Refining a minibinder against a bacterial DUF1844 domain-containing protein

The target, a bacterial DUF1844 domain-containing protein, has this sequence: MEAPEKASQEEPREKKTAASAGLPEISFSAFVISLSTQALMHLGEIANPLSGKVETDIPVAKQLIDIIGVLREKTRGNLDSGEEKLMDDVLFDLRMRYVEAVKKK

The starting binder, 93 residues long, has this sequence: SVNYNDLMTMSAIYYIYKTAREDGIALKSIIRRIKRYLKVLEKNLSDEQKEQAEKILKALDKLEKGPSEEAEEEVLKLMEELYEAIKEEVKNQ

Here is the predicted structure of the unmutated complex.
Amino acid sequence: MEAPEKASQEEPREKKTAASAGLPEISFSAFVISLSTQALMHLGEIANPLSGKVETDIPVAKQLIDIIGVLREKTRGNLDSGEEKLMDDVLFDLRMRYVEAVKKK
Amino acid sequence: SVNYNDLMTMSAIYYIYKTAREDGIALKSIIRRIKRYLKVLEKNLSDEQKEQAEKILKALDKLEKGPSEEAEEEVLKLMEELYEAIKEEVKNQ
């Protein structure tokens, strides 16, 4: 006895964006800027805007910078020129500031 | 409506500007980066906040064409106003 043949219909998935639902939108650039700003906060360069306090944690900053580095490698070939410029600028600045933070004793 | 990521973007804009100013870096060198960040931010801004962002863009253009302490302070003041507006909205969520 054979299982019934299942006819499959492929229907385009209706995409629901955050804007159409009234939720805030997020882009790749906004995501990267958020991570980089959090790295700056843990480098002690920016106070946390909600608490008002400087929350230095160099190991966490290093981890965030490394995460952004992973994102750059995983997105290679899939970024527009503006996004590529953003990634290059962010990583250069963060790595420079990380080195300076580690040297400060 | 703005979210936590928008607050982070505005924090970055303010930080980039203030740090360049304090370090004595020519502000022309960072204006393009700030405008890019402002464009990223605009997608979630209210109409009032978009007007505030537009004022920042115009003040940056003026600063680029005619650098002065007064033009620098105008940009800073406008950034602080938008930053506080976004911060208050996020805090109330």

The site on the target is mostly helical. One stretch presents Ala30, Ile33, Ser34, Thr37, Leu40 and Met41, and a loop after it carries Glu45, Ile46, Pro49 and Leu50. Another helical stretch supplies Leu86, Asp89 and Arg97. The binder lays its first helix along the first stretch and the loop, with its Asn5 hydrogen bonding to the target's Ser34 and its Tyr15 to Glu45 and Arg97. Its second helix spans the target's Ile33, Leu86 and Asp89, and its fourth reaches Pro49.

All structures and outcomes here are computed rather than measured, so each verdict on binding is a prediction from a modelled interface. Every mutant makes one change to the current lead, the best design so far, and is compared with it.

The first mutant changes isoleucine 16 to leucine in the binder's first helix, and predicted binding rises. Neither side chain keeps a steady hold on the target, so contacts do not explain the gain. Leucine generally suits a helix better than the beta-branched isoleucine, and may steady the segment around the neighbouring Tyr15. Leu16 is carried forward.

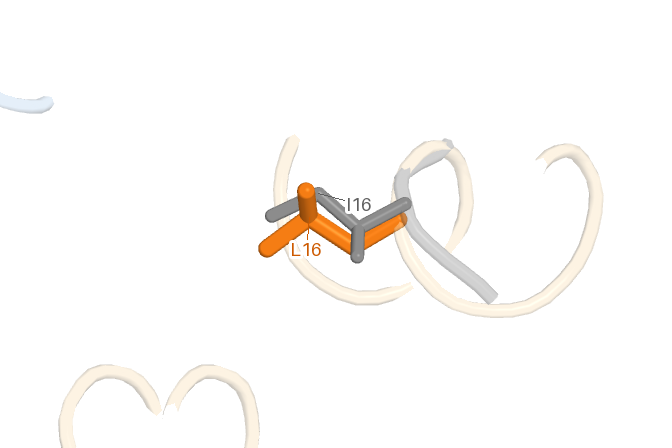
Isoleucine 16 to leucine, with the old side chain gray and the new one orange; target residues, blue in these close-ups, are too distant to be drawn here. Throughout, dashed lines are the polar contacts of just the one model drawn; only those that persist from model to model count as bonds in the text.

Relative to the current lead, changing serine 29 to arginine in the second helix is predicted to leave binding about the same. Even the long, charged arginine finds no lasting partner on the target. Ser29 stays.

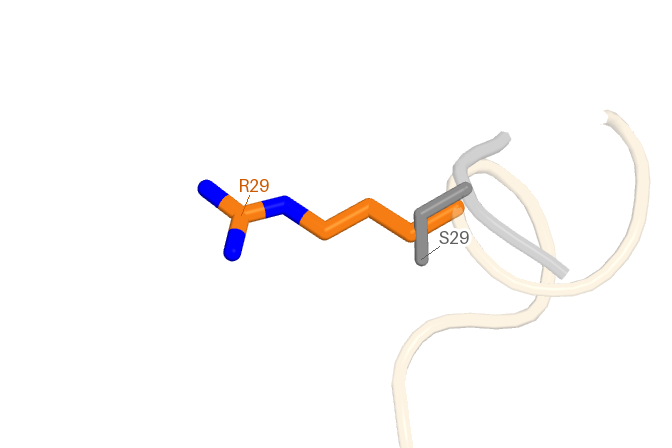
Serine 29 to arginine, with no target residue near enough to draw.

Changing tyrosine 37 to leucine, also in the second helix, is predicted to be highly detrimental. The tyrosine rests against the target's Ile33 and Leu86, whereas the mutant cannot be placed on the target with confidence. Being hydrophobic is apparently not enough here, and the lead keeps Tyr37.

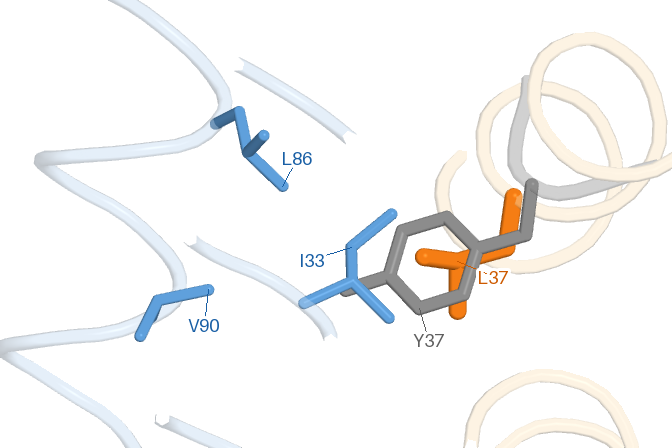
Tyrosine 37 to leucine, beside the target's Ile33, Leu86 and Val90.

Changing serine 11 to alanine in the first helix appears to improve modelled binding. The serine only grazes the target's Thr37, Ile46 and Pro49, and the alanine still brushes the first two. With no contact gained, a plausible reason is that alanine favors the helix and spares a hydroxyl from largely nonpolar surroundings. Ala11 joins Leu16 in the lead.

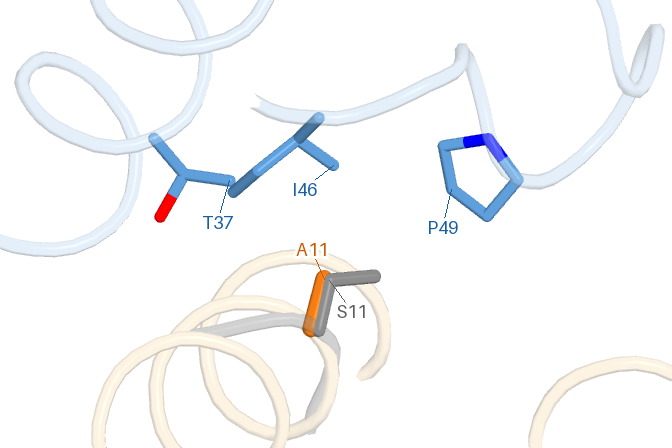
Serine 11 to alanine, near the target's Thr37, Ile46 and Pro49.

When serine 29 is changed to arginine again, now in this updated lead, predicted binding is essentially unchanged. As before, neither residue engages the target, and the change is dropped.

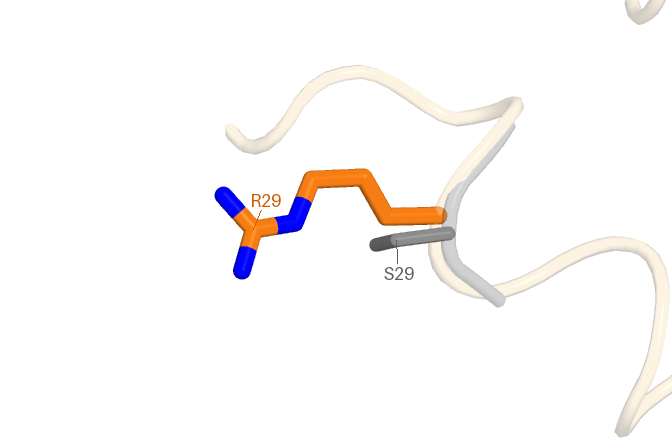
Serine 29 to arginine in the updated lead, again with no target residue in range.

With arginine 33 changed to aspartate in the second helix, predicted binding drops sharply. The binder's Arg33 lies against the target's Asp89, with which it forms a salt bridge in the starting design. The mutant has no reliable bound arrangement, probably because it brings a negative charge toward both Asp89 and the nearby Asp93. Arg33 is retained.

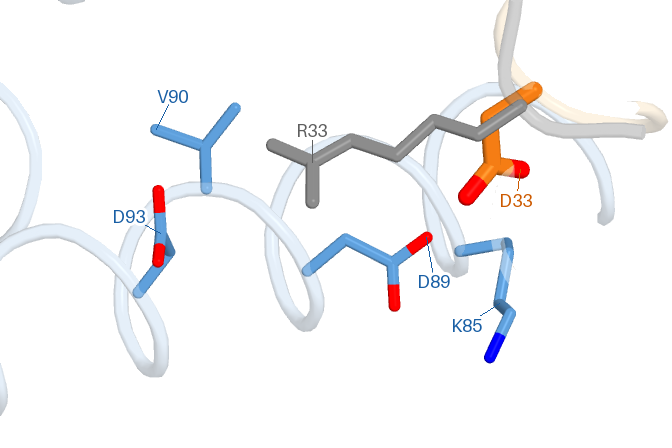
Arginine 33 to aspartate, overlaid on the lead's pose, with the target's Lys85, Asp89, Val90 and Asp93.

Compared with the current lead, a mutant changing tyrosine 83 to phenylalanine in the fourth helix is predicted to bind worse. Both rings sit against the target's Pro49, so the contacts leave the loss unexplained. The missing hydroxyl may matter to the binder's own structure or its exposure to water. Tyr83 stays.

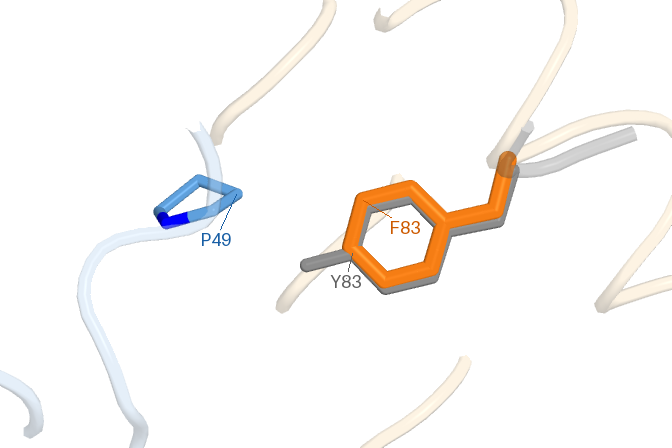
Tyrosine 83 to phenylalanine, next to the target's Pro49.

As far as predicted binding goes, changing aspartate 23 to leucine in the first helix is very harmful. Asp23 has no persistent contact with the target, yet the mutant yields no trustworthy complex. The aspartate might support the end of its helix or offer a distant attraction to the target's Arg97, but both ideas are conjecture. The change is discarded.

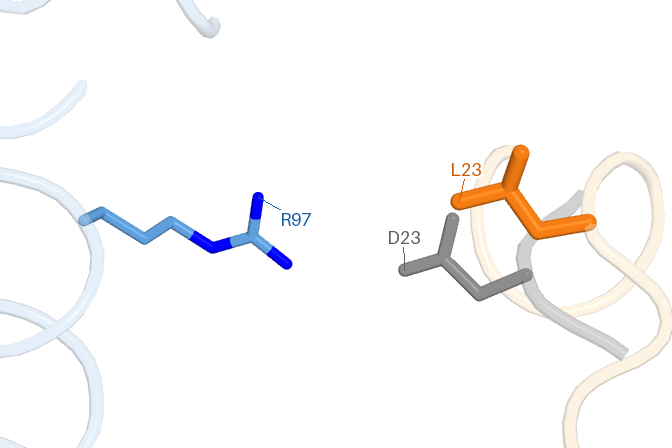
Aspartate 23 to leucine, overlaid on the lead's pose, with the target's Arg97.

Changing arginine 33 to lysine appears to impair binding in the model. Lysine keeps the positive charge but only skims the target's Asp89, and a new contact between the binder's Lys43 and the target's Glu25 does not make up the difference. The loss is milder than with aspartate, which suggests that charge matters and that arginine's reach and broad guanidinium group add something more. The lead keeps arginine.

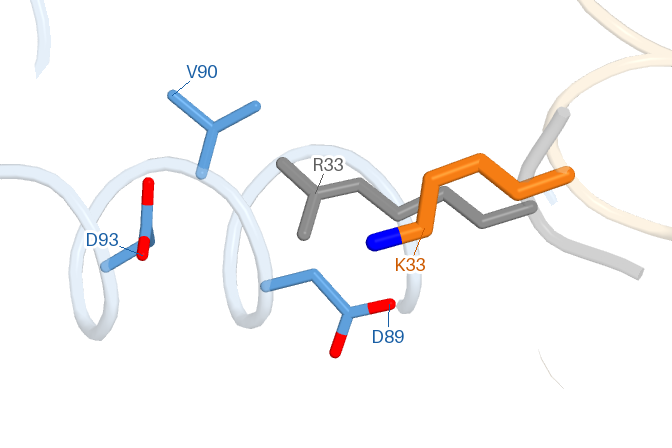
Arginine 33 to lysine, facing the target's Asp89, Val90 and Asp93.

When valine 90 is changed to alanine in the binder's fourth helix, predicted binding is weakened. Both residues touch the target's Leu50 only lightly, but the binder's neighbouring Lys91 loses its contact with that leucine. Valine's bulk may help hold this end of the helix against the target's loop, and it stays.

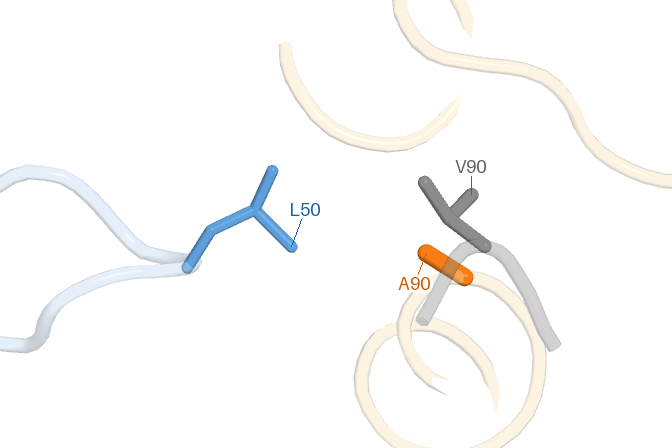
The binder's valine 90 to alanine, near the target's Leu50.

Changing tyrosine 4 to leucine, early in the first helix, lowers predicted binding. Leucine still meets the target's Leu50, but the contacts further along the helix rearrange. The binder's Met8 picks up Gln38 while losing its backbone hydrogen bond to Thr37, and both Asn5 and Met8 lose their packing against Ser34. The larger ring seems to help seat the helix, so Tyr4 is kept.

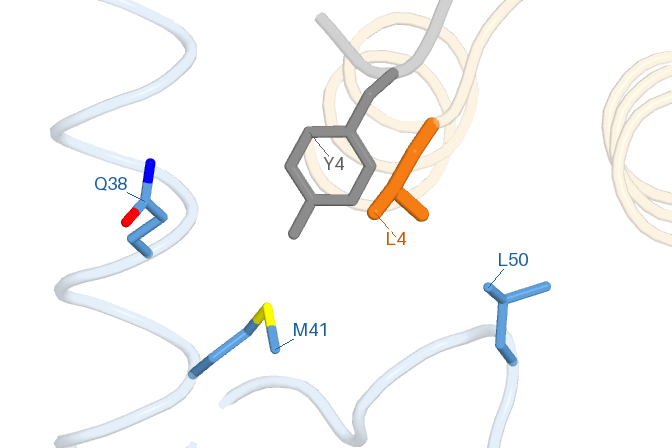
Tyrosine 4 to leucine, with the target's Gln38, Met41 and Leu50.

Relative to the current lead, a mutant changing leucine 7 to glycine is expected to bind far worse. Leu7, in the first helix, nestles against the target's Pro49 and Leu50, and without it no convincing complex emerges. Glycine removes the hydrophobic side chain and also tends to loosen a helix, and either effect could be responsible. Leu7 remains.

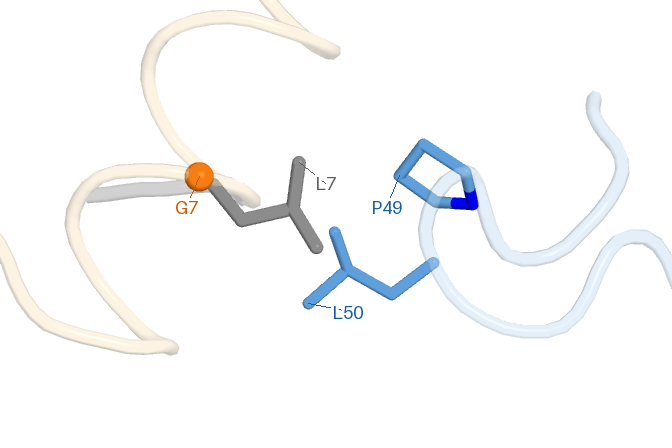
Leucine 7 to glycine, beside the target's Pro49 and Leu50.

Changing alanine 12 to threonine in the first helix is predicted to be strongly detrimental. The alanine lies just within reach of the target's Ile33 and Thr37, and threonine adds a hydrogen bond to Thr37. However, the binder's Met8 loses its backbone hydrogen bond to that same residue, and Asn5 and Met8 no longer lie snugly against Ser34. The branched side chain probably crowds a close approach between helices, showing that a new hydrogen bond can cost more than it brings. Ala12 stays.

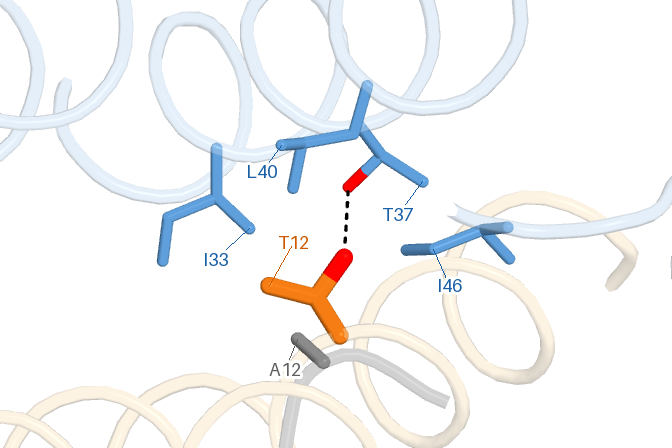
Alanine 12 to threonine, among the target's Ile33, Thr37, Leu40 and Ile46.

Changing valine 40 to histidine in the second helix appears to impair modelled binding severely. Valine fits against the target's Ser29, Ala30 and Ile33, while histidine keeps only Ser29, and the binder's Arg33 also comes away from Asp89. A bulkier, more polar ring likely fits this small hydrophobic patch poorly and disturbs the rest of the helix. The lead keeps Val40.

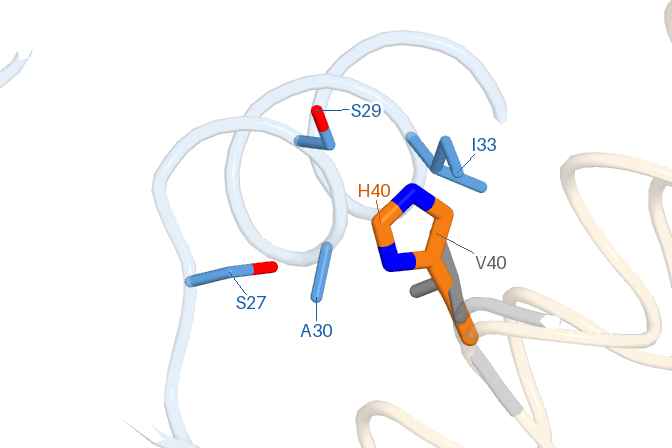
Valine 40 to histidine, with the target's Ser27, Ser29, Ala30 and Ile33.

When tyrosine 37 is changed to methionine, predicted binding is weakened. Methionine reaches the target's Ile33 but not Leu86, and the binder shifts. Its Tyr4 gains a hydrogen bond to Asn48, its Ala12 settles against Thr37, and its Arg33 meets the target's Val90. Meanwhile, Asn5 and Met8 lose their packing with Ser34, and Met8 loses its backbone bond to Thr37. The flexible chain seems a partial substitute at best, and Tyr37 stays.

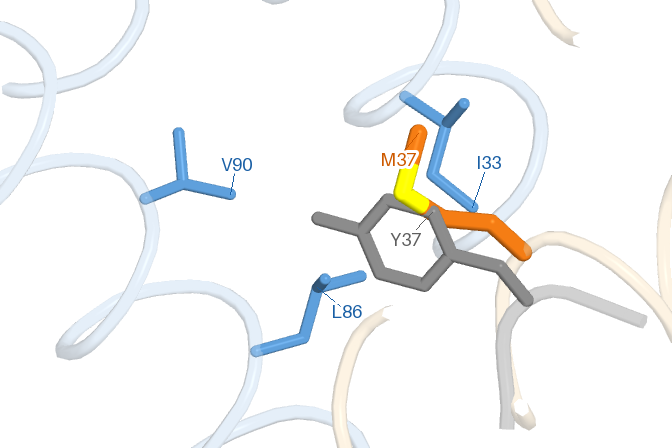
Tyrosine 37 to methionine, beside the target's Ile33, Leu86 and Val90.

With tyrosine 37 changed to glutamine, predicted binding falls steeply. The contacts with the target's Ile33 and Leu86 give way to a complex too uncertain to interpret. A polar amide is presumably a poor replacement for a ring between these hydrophobic residues, and the lead is unchanged.

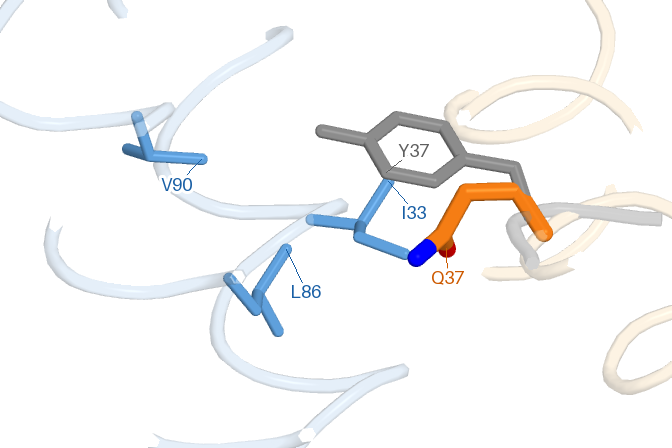
Tyrosine 37 to glutamine, overlaid on the lead's pose, with the target's Ile33, Leu86 and Val90.

Compared with the current lead, a mutant changing methionine 8 to leucine in the first helix is predicted to bind better. Leucine keeps the contacts with the target's Ser34, Thr37 and Pro49 and trades Met41 for Gln38. The backbone hydrogen bond to Thr37 disappears, so that bond is apparently dispensable here. A more compact, less flexible side chain may fill this space at a lower cost in lost motion. Leu8 is carried forward.

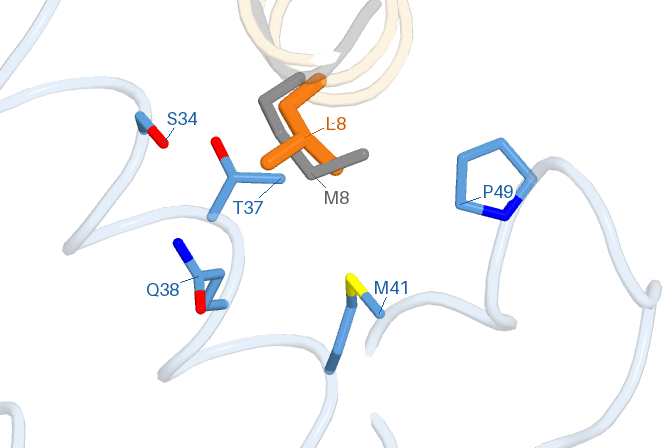
Methionine 8 to leucine, among the target's Ser34, Thr37, Gln38, Met41 and Pro49.

As far as predicted binding goes, changing tyrosine 37 to phenylalanine is highly detrimental. The ring still lies against the target's Ile33 and Leu86, but the binder's Asn5 loses its hydrogen bond to Ser34. Tyrosine's hydroxyl shows no bond to the target, so the contacts only partly explain such a large loss. Taken with leucine, methionine and glutamine, this suggests that the position needs ring and hydroxyl together. Tyr37 is kept.

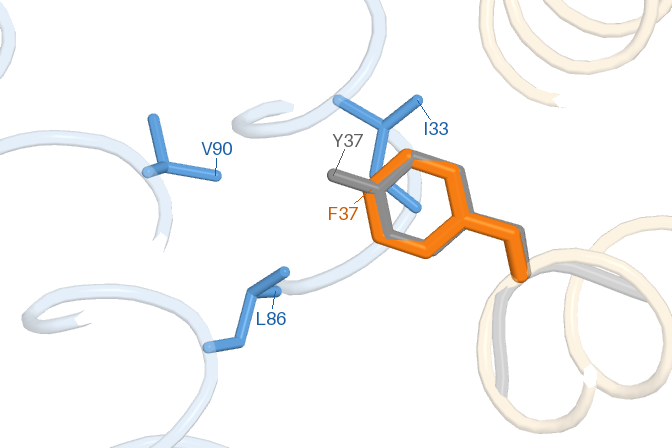
Tyrosine 37 to phenylalanine, beside the target's Ile33, Leu86 and Val90.

The best design overall combines methionine 8 to leucine, serine 11 to alanine and isoleucine 16 to leucine. It is predicted to bind far better than the start, with a confidently modelled interface.

Its sequence is: SVNYNDLLTMAAIYYLYKTAREDGIALKSIIRRIKRYLKVLEKNLSDEQKEQAEKILKALDKLEKGPSEEAEEEVLKLMEELYEAIKEEVKNQ

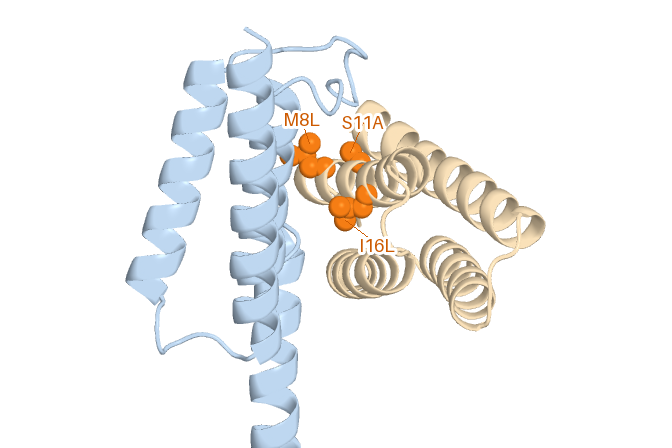
The final complex, with the target pale blue, the binder pale orange and the side chains that differ from the start as orange spheres.

Against this target, the predictions favor a closely seated first helix. The binder's Tyr4 and Leu7 cover the target's Pro49 and Leu50 loop, Leu8 fits beside Thr37, and small alanines suit positions 11 and 12. Leucine is preferred to isoleucine at 16. The binder's Asn5 and Tyr15, never varied, supply hydrogen bonds to the target's Ser34 and to its Glu45 and Arg97, respectively.

On the second helix, the predictions favor tyrosine at 37 across the target's Ile33 and Leu86, a compact valine at 40, and arginine at 33 facing Asp89, which also forms a salt bridge with the binder's Arg36 in the final model. On the fourth, Tyr83 and Val90 are worth keeping beside the target's loop. The predictions argue against negative charge at binder position 33, added bulk at 12 or 40, glycine at 7, and removing the hydroxyl from Tyr37 or Tyr83. They also advise care away from the contacts, where position 29 tolerates arginine but Asp23 does not tolerate leucine.